Nanobody variants against a bacterial carrier domain-containing protein

Target, a bacterial carrier domain-containing protein: MDTQTILDQLSLIFQEILKRDNIALTSETTAQDVEGWNSLTNMLLISRIEKEFNVHFTFRDIVRFKNVGDICSAILTKTK

Starting nanobody: QVQLVESGGGVVQPGRSLRLSCAASGFTPSIVSMGWYRQAPGKQRELVARINLRSGITNYADSVKGRFTISRDNSKNTMYLQMNSLKPEDTAVYYCAALEKLSPALGRYHWGQGTQVTVSS

Folding the sequences together gives this model.
Amino acid sequence: MDTQTILDQLSLIFQEILKRDNIALTSETTAQDVEGWNSLTNMLLISRIEKEFNVHFTFRDIVRFKNVGDICSAILTKTK
Amino acid sequence: QVQLVESGGGVVQPGRSLRLSCAASGFTPSIVSMGWYRQAPGKQRELVARINLRSGITNYADSVKGRFTISRDNSKNTMYLQMNSLKPEDTAVYYCAALEKLSPALGRYHWGQGTQVTVSS
Repeated sequence: MDTQTILDQLSLIFQEILKRDNIALTSETTAQDVEGWNSLTNMLLISRIEKEFNVHFTFRDIVRFKNVGDICSAILTKTK
Repeated sequence: QVQLVESGGGVVQPGRSLRLSCAASGFTPSIVSMGWYRQAPGKQRELVARINLRSGITNYADSVKGRFTISRDNSKNTMYLQMNSLKPEDTAVYYCAALEKLSPALGRYHWGQGTQVTVSS
């Protein structure tokens, strides 16, 4: 599984959770770039991502994510 | 404005083939890739295949590698998905998509209306 495949799947999750059907993420995407991505929706997004990829993010993981690229890296590490 | 129209869906028996077409219009230079996504009943939409319009590099979901081939007609704004050795698990609505780059940090998908593919005996 590569970064672009993860980005595609993350984009679909964001569209579902934020109810916006056209969002496409990049590794550089931050919460400031995406309307509706806040502390509440972040927890929903994280939960849905964990289910999709069958991974677990610790609290330390979550607070350290600065952009979508960090999420992709964590997924890659946890699915090896 | 970007317009995508899928065709070629239908009902087929397992092991058979289908070819989907996506007629595209209204592209700008900011459209950087096209792809096929699918959504089965009760499931989330998932990537099937993507092609980068500049490099021609393709990507496939693991579940379709070796069976499906994405391609473009050089003389037309038409993308294809050749689906060989179809399985019941491939049953879904198939969507054509175009990815627009808005900035280094964000893009936008353009979706077609979908075409149904049903694989059953």

None of these binders has been made or tested; structures and binding effects alike are computed predictions.

Round 1. With G107K/R108L in CDR3, the binder's predicted hold on the target loosens. K107 keeps the glycine's backbone hydrogen bond with target A24 and adds packing against A24 and T26, while L108 rests on target N22 as the arginine does. Binder Y109 also gains contact with target Q15. These gains do not explain the loss, and the starting design remains the running best.

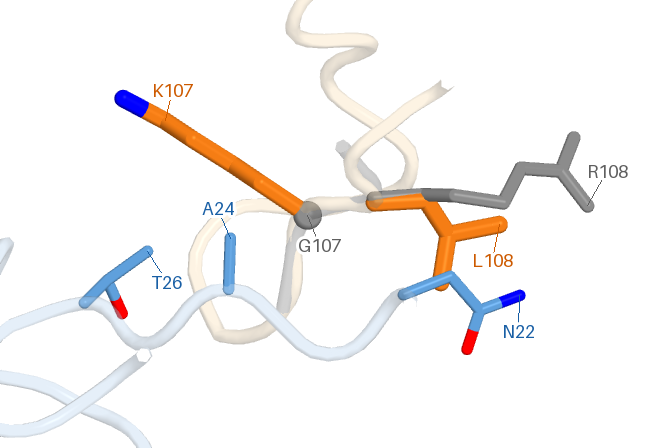
G107K/R108L beside target N22, A24 and T26, with old side chains in gray, new ones in orange and target residues in blue. The close-ups each come from a single predicted structure, whose polar contacts are dashed; the text counts only contacts that most of the models share.

Round 2. The Y109H variant is predicted to be a far worse binder than the running best. In CDR3, Y109 hydrogen-bonds to target D8, lies against S11, N22, I23 and A24, and pairs its backbone with that of N22. The smaller, more polar histidine may suit this patch poorly, but the variant cannot be placed reliably, so its contacts are unknown.

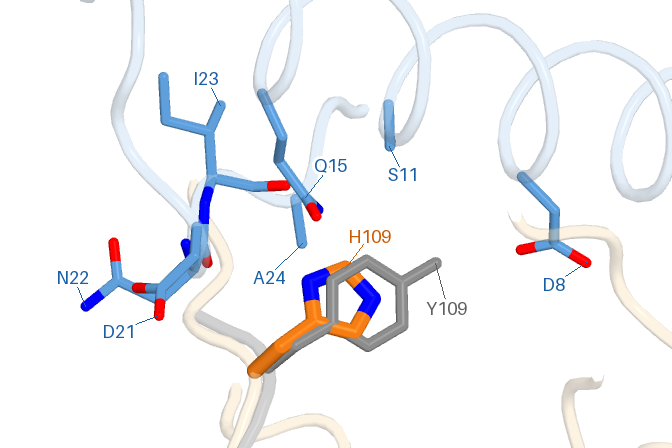
Y109H laid onto the earlier design's pose, with target D8, S11, Q15, D21, N22, I23 and A24.

Round 3. With G107P, the computed affinity for the target falls steeply, and no dependable pose emerges. Binder G107 meets target A24 backbone to backbone. Proline lacks an amide hydrogen and restricts the shape of the chain, so it plausibly disrupts that pairing.

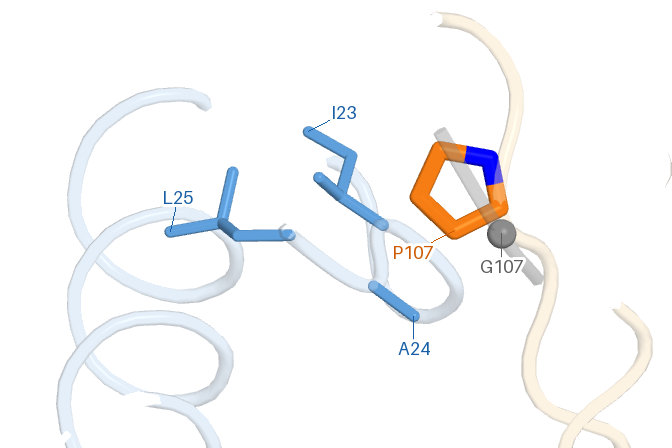
G107P superimposed on the earlier design's pose, near target I23, A24 and L25.

Round 4. With R108N/Y109T, the modelled hold on the target loosens greatly. In the running best, both CDR3 residues touch target N22, and the tyrosine also reaches D8, S11, I23 and A24. Both replacements are shorter polar residues, but the variant's placement is uncertain and the loss cannot be assigned to either alone.

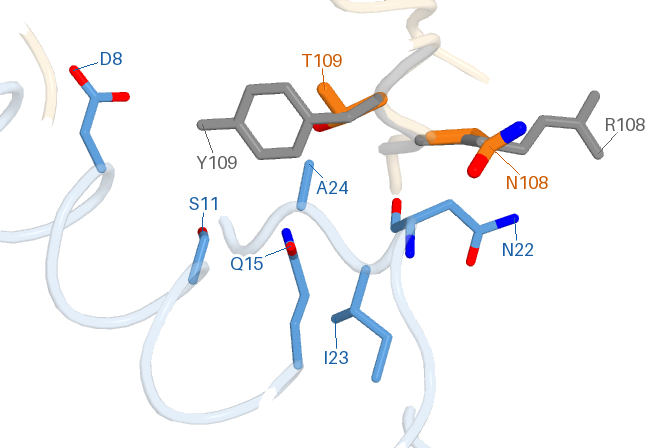
R108N/Y109T laid onto the earlier design's pose, with target D8, S11, Q15, N22, I23 and A24.

Round 5. The G107F variant is expected to bind much more weakly than the running best. There is no trustworthy structure to show whether the backbone bond to target A24 survives. A bulky ring may be hard to accommodate where the two chains run so close, or the loop may need glycine's flexibility.

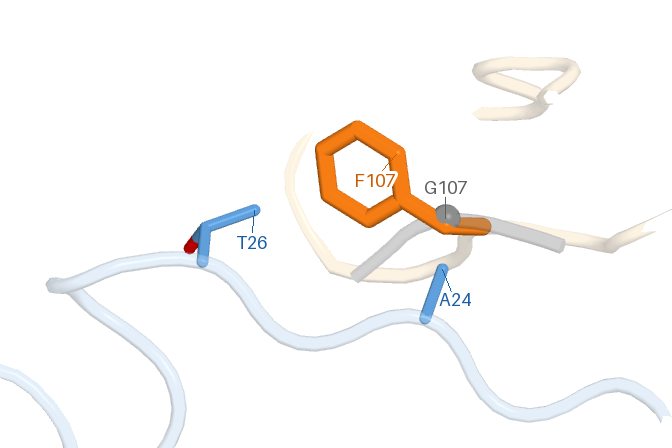
G107F superimposed on the earlier design's pose, beside target A24 and T26.

Round 6. With P104L/A105V in CDR3, predicted affinity stays about where it is. L104 keeps the proline's backbone hydrogen bond to target T26, a contact that needs no particular side chain. V105 retains the alanine's contacts with target E28 and T29, and adds a backbone bond to T26 and packing against D33. The additions bring no clear benefit, and neither edit is carried forward.

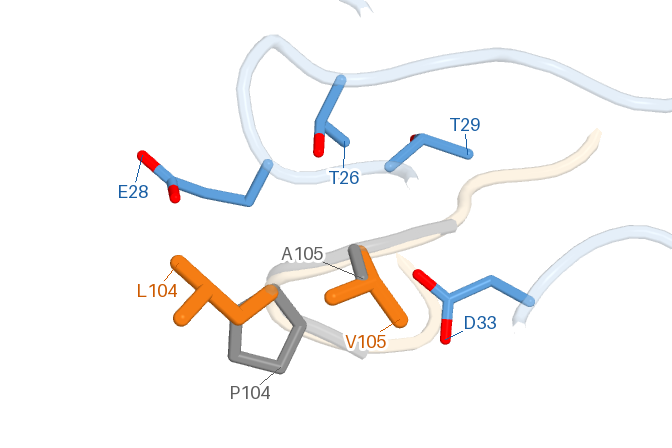
P104L/A105V with target T26, E28, T29 and D33.

Round 7. With G107Y/R108F, the binder's computed grip weakens sharply. Two aromatic residues replace the glycine that pairs with target A24 and the arginine that leans on target N22, and the complex cannot be modelled with confidence. The result fits the earlier losses at position 107, although R108F may contribute.

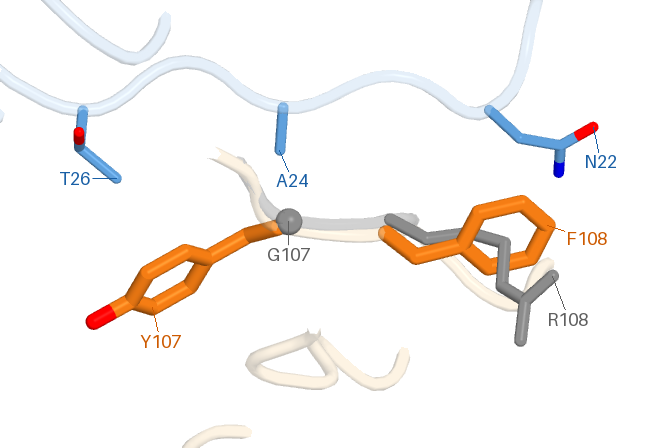
G107Y/R108F with target N22, A24 and T26.

Round 8. The A105V/Y109A variant is predicted to be about as good a binder as the running best. A109 keeps the backbone bond and packing with target N22 but gives up the tyrosine's other contacts, and binder R108 loses touch with N22. Meanwhile V105 again adds target T26 and D33, and binder L99 settles against target A24. Either these gains offset the losses or the ring at 109 matters less than its contacts suggest. The edits are not kept.

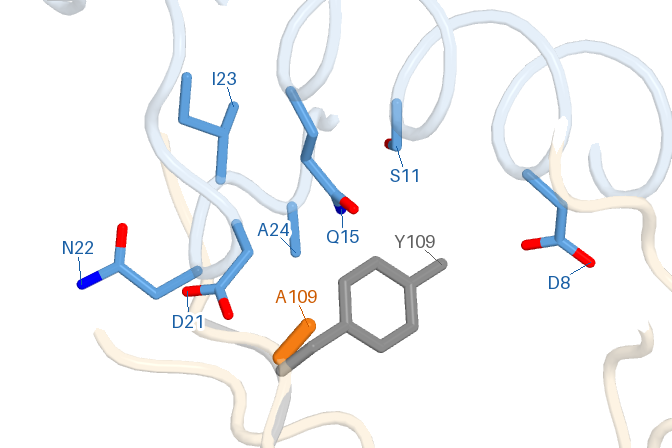
Y109A with target D8, S11, Q15, D21, N22, I23 and A24.

Round 9. With P104H/Y109T, modelled affinity is essentially unchanged. H104 preserves the backbone bond to target T26, and T109 retains only the backbone pairing with target N22. Binder A105 trades its packing on target E28 for a backbone bond to T26. Since threonine is tolerated here, the loss in round 4 may reflect R108N or that particular combination. The starting design is still the running best.

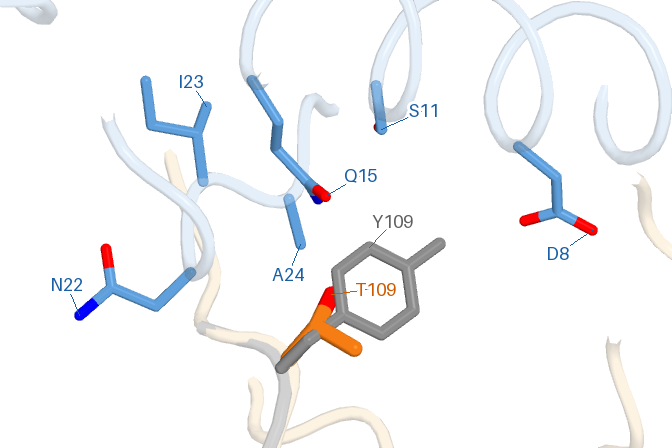
Y109T with target D8, S11, Q15, N22, I23 and A24.

Round 10. With G107Y alone, the predicted hold loosens. Y107 maintains the backbone bond with target A24 and adds packing against A24 and T26. Nearby, binder Y109 exchanges target S11 for Q15, and framework W111 comes against target D21. As in round 1, extra contact accompanies a poorer result, perhaps because a side chain here nudges the loop out of its preferred fit.

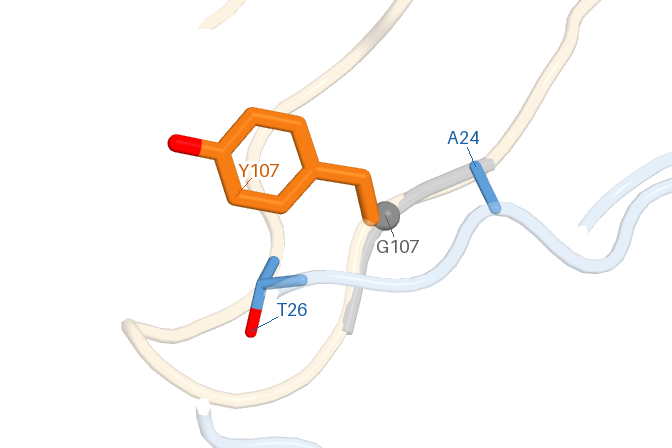
G107Y beside target A24 and T26.

Round 11. The A105Y variant is computed to be a better binder than the running best. Y105 keeps the backbone bond to target T29 and the packing on E28, and extends to D33. Valine also reaches D33, without a net gain in its paired edits, so the benefit may come from the broader surface a ring lays against these acidic side chains. A105Y is carried forward.

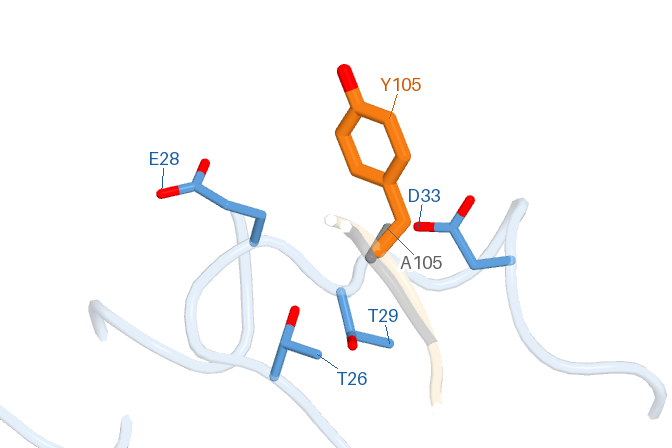
A105Y with target T26, E28, T29 and D33.

Round 12. With Y105S, predicted affinity falls below that of the new running best. Serine still touches target E28 and bonds through its backbone to T29, but it replaces the packing on D33 with a hydrogen bond. This suggests that a hydroxyl alone cannot substitute for the ring's coverage, and Y105 stays.

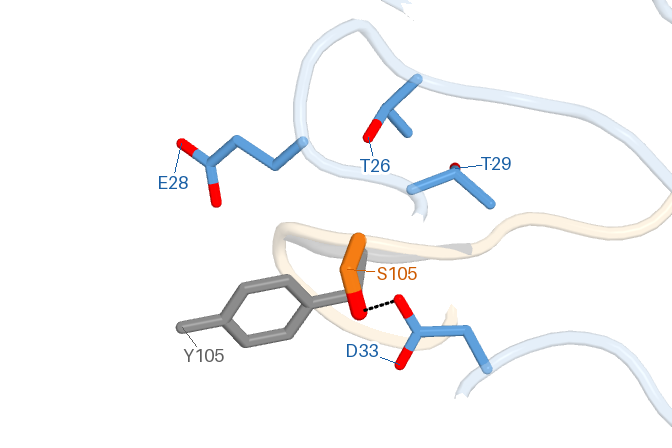
Y105S with target T26, E28, T29 and D33.

Round 13. With N59R in CDR2, the modelled hold on the target is about the same. The asparagine's hydrogen bond to target D2 becomes a salt bridge. The charges are complementary, but the cost of ordering a long side chain and stripping away its water may cancel the gain. The running best keeps N59.

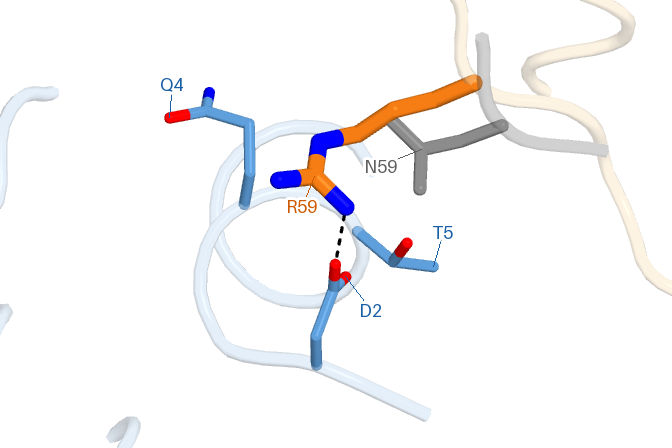
N59R with target D2, Q4 and T5.

Round 14. The G107Y variant, now built on the design carrying Y105, is predicted to be a far worse binder than the running best. Unlike in round 10, it has no reliable placement, so the fate of the backbone bond to target A24 is unknown. The improvement at 105 does not appear to make room for bulk at 107.

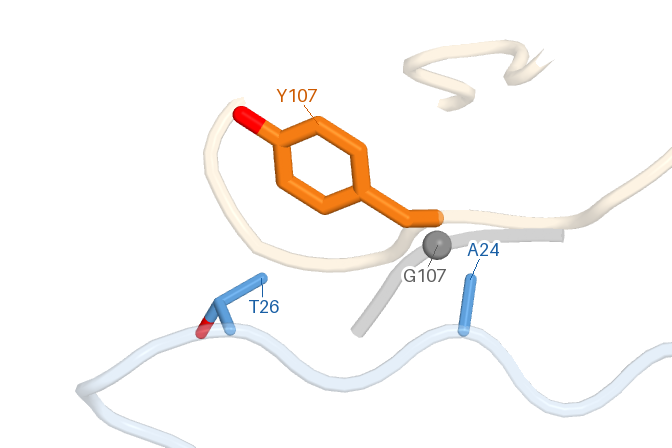
G107Y laid onto the earlier design's pose, beside target A24 and T26.

Round 15. With L99I/Y109F in CDR3, computed affinity rises. F109 keeps the backbone pairing with target N22 and the packing on S11, N22 and A24, while losing the hydrogen bond to D8 and the contact with I23. Binder L99 only grazes target Q4 and A24, and I99 just brushes A24. The tyrosine hydroxyl therefore seems dispensable, but the contacts do not explain the gain, and neither edit is tried alone. Both join the running best.

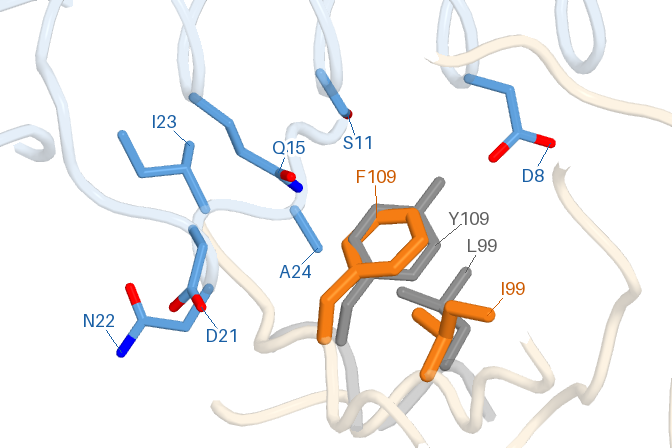
L99I/Y109F with target D8, S11, Q15, D21, N22, I23 and A24.

Round 16. With L106W in CDR3, the predicted hold loosens drastically. The leucine sits lightly among target I23, A24, T26, T29, D33 and V34, whereas the tryptophan packs against I23 alone. Binder W111 also loses its packing on target D21. The indole is probably too large for the space that leucine occupies, and the edit is dropped.

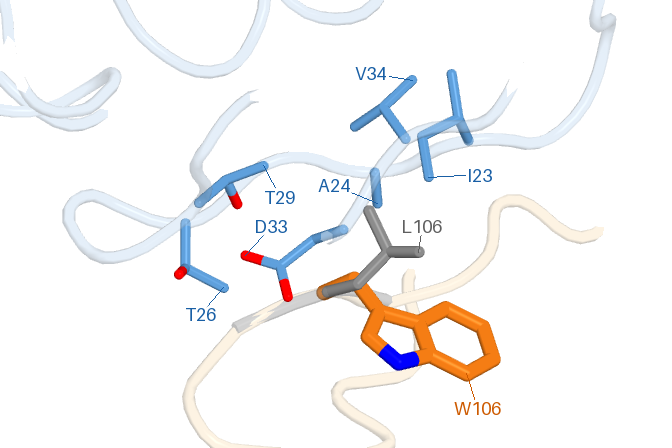
L106W with target I23, A24, T26, T29, D33 and V34.

Round 17. The R50Y/P104H variant is expected to bind less well than the running best. In CDR2, Y50 still touches target Q4 but loses the arginine's salt bridge and packing with D8. H104 keeps the backbone bond to target T26, and binder N59 gains a hydrogen bond to target T5. Because P104H is tolerated in round 9, the lost charge pair is the likelier cause, though R50Y is not isolated. Neither edit is kept.

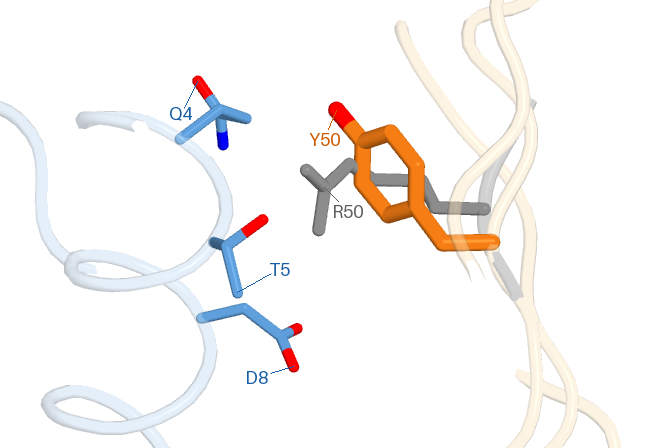
R50Y with target Q4, T5 and D8.

The best design overall comes from round 15 and carries L99I/A105Y/Y109F. It is predicted to bind far better than the start, and its interface is modelled with confidence.

Final sequence: QVQLVESGGGVVQPGRSLRLSCAASGFTPSIVSMGWYRQAPGKQRELVARINLRSGITNYADSVKGRFTISRDNSKNTMYLQMNSLKPEDTAVYYCAAIEKLSPYLGRFHWGQGTQVTVSS

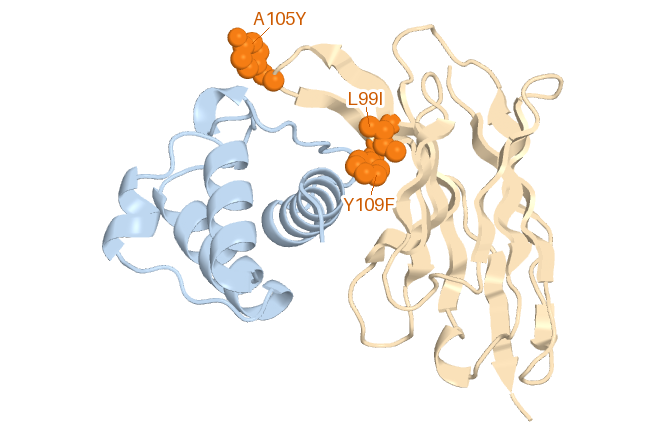
The whole final complex, with the target in pale blue, the binder in pale orange and the side chains of L99I/A105Y/Y109F as orange spheres.

The predictions favor a binder whose CDR3 backbone follows the target's loop, with binder positions 109, 107, 104 and 105 hydrogen-bonded to target N22, A24, T26 and T29 respectively. Along this stretch they prefer glycine at 107, leucine over tryptophan at 106, and tyrosine at 105 to cover target E28 and D33. Phenylalanine at 109 together with isoleucine at 99 does best, although small residues at 109 are tolerated in some pairs. Position 104 appears permissive, while R108 changes only in pairs that lose, so its own role is unsettled.

On the target's helical surface, the predictions favor a positive side chain at binder position 50 to pair with D8. Framework Y37 and L47 also meet target D8, Y37 and W111 cover target L12, and Q44 touches target E16, though these framework residues are never varied. Asparagine and arginine at 59 serve about equally against target D2. The changes to avoid, by these predictions, are proline or a large side chain at 107, tryptophan at 106, histidine at 109, the R108N/Y109T pair, shrinking Y105 to serine and, probably, removing the charge at 50.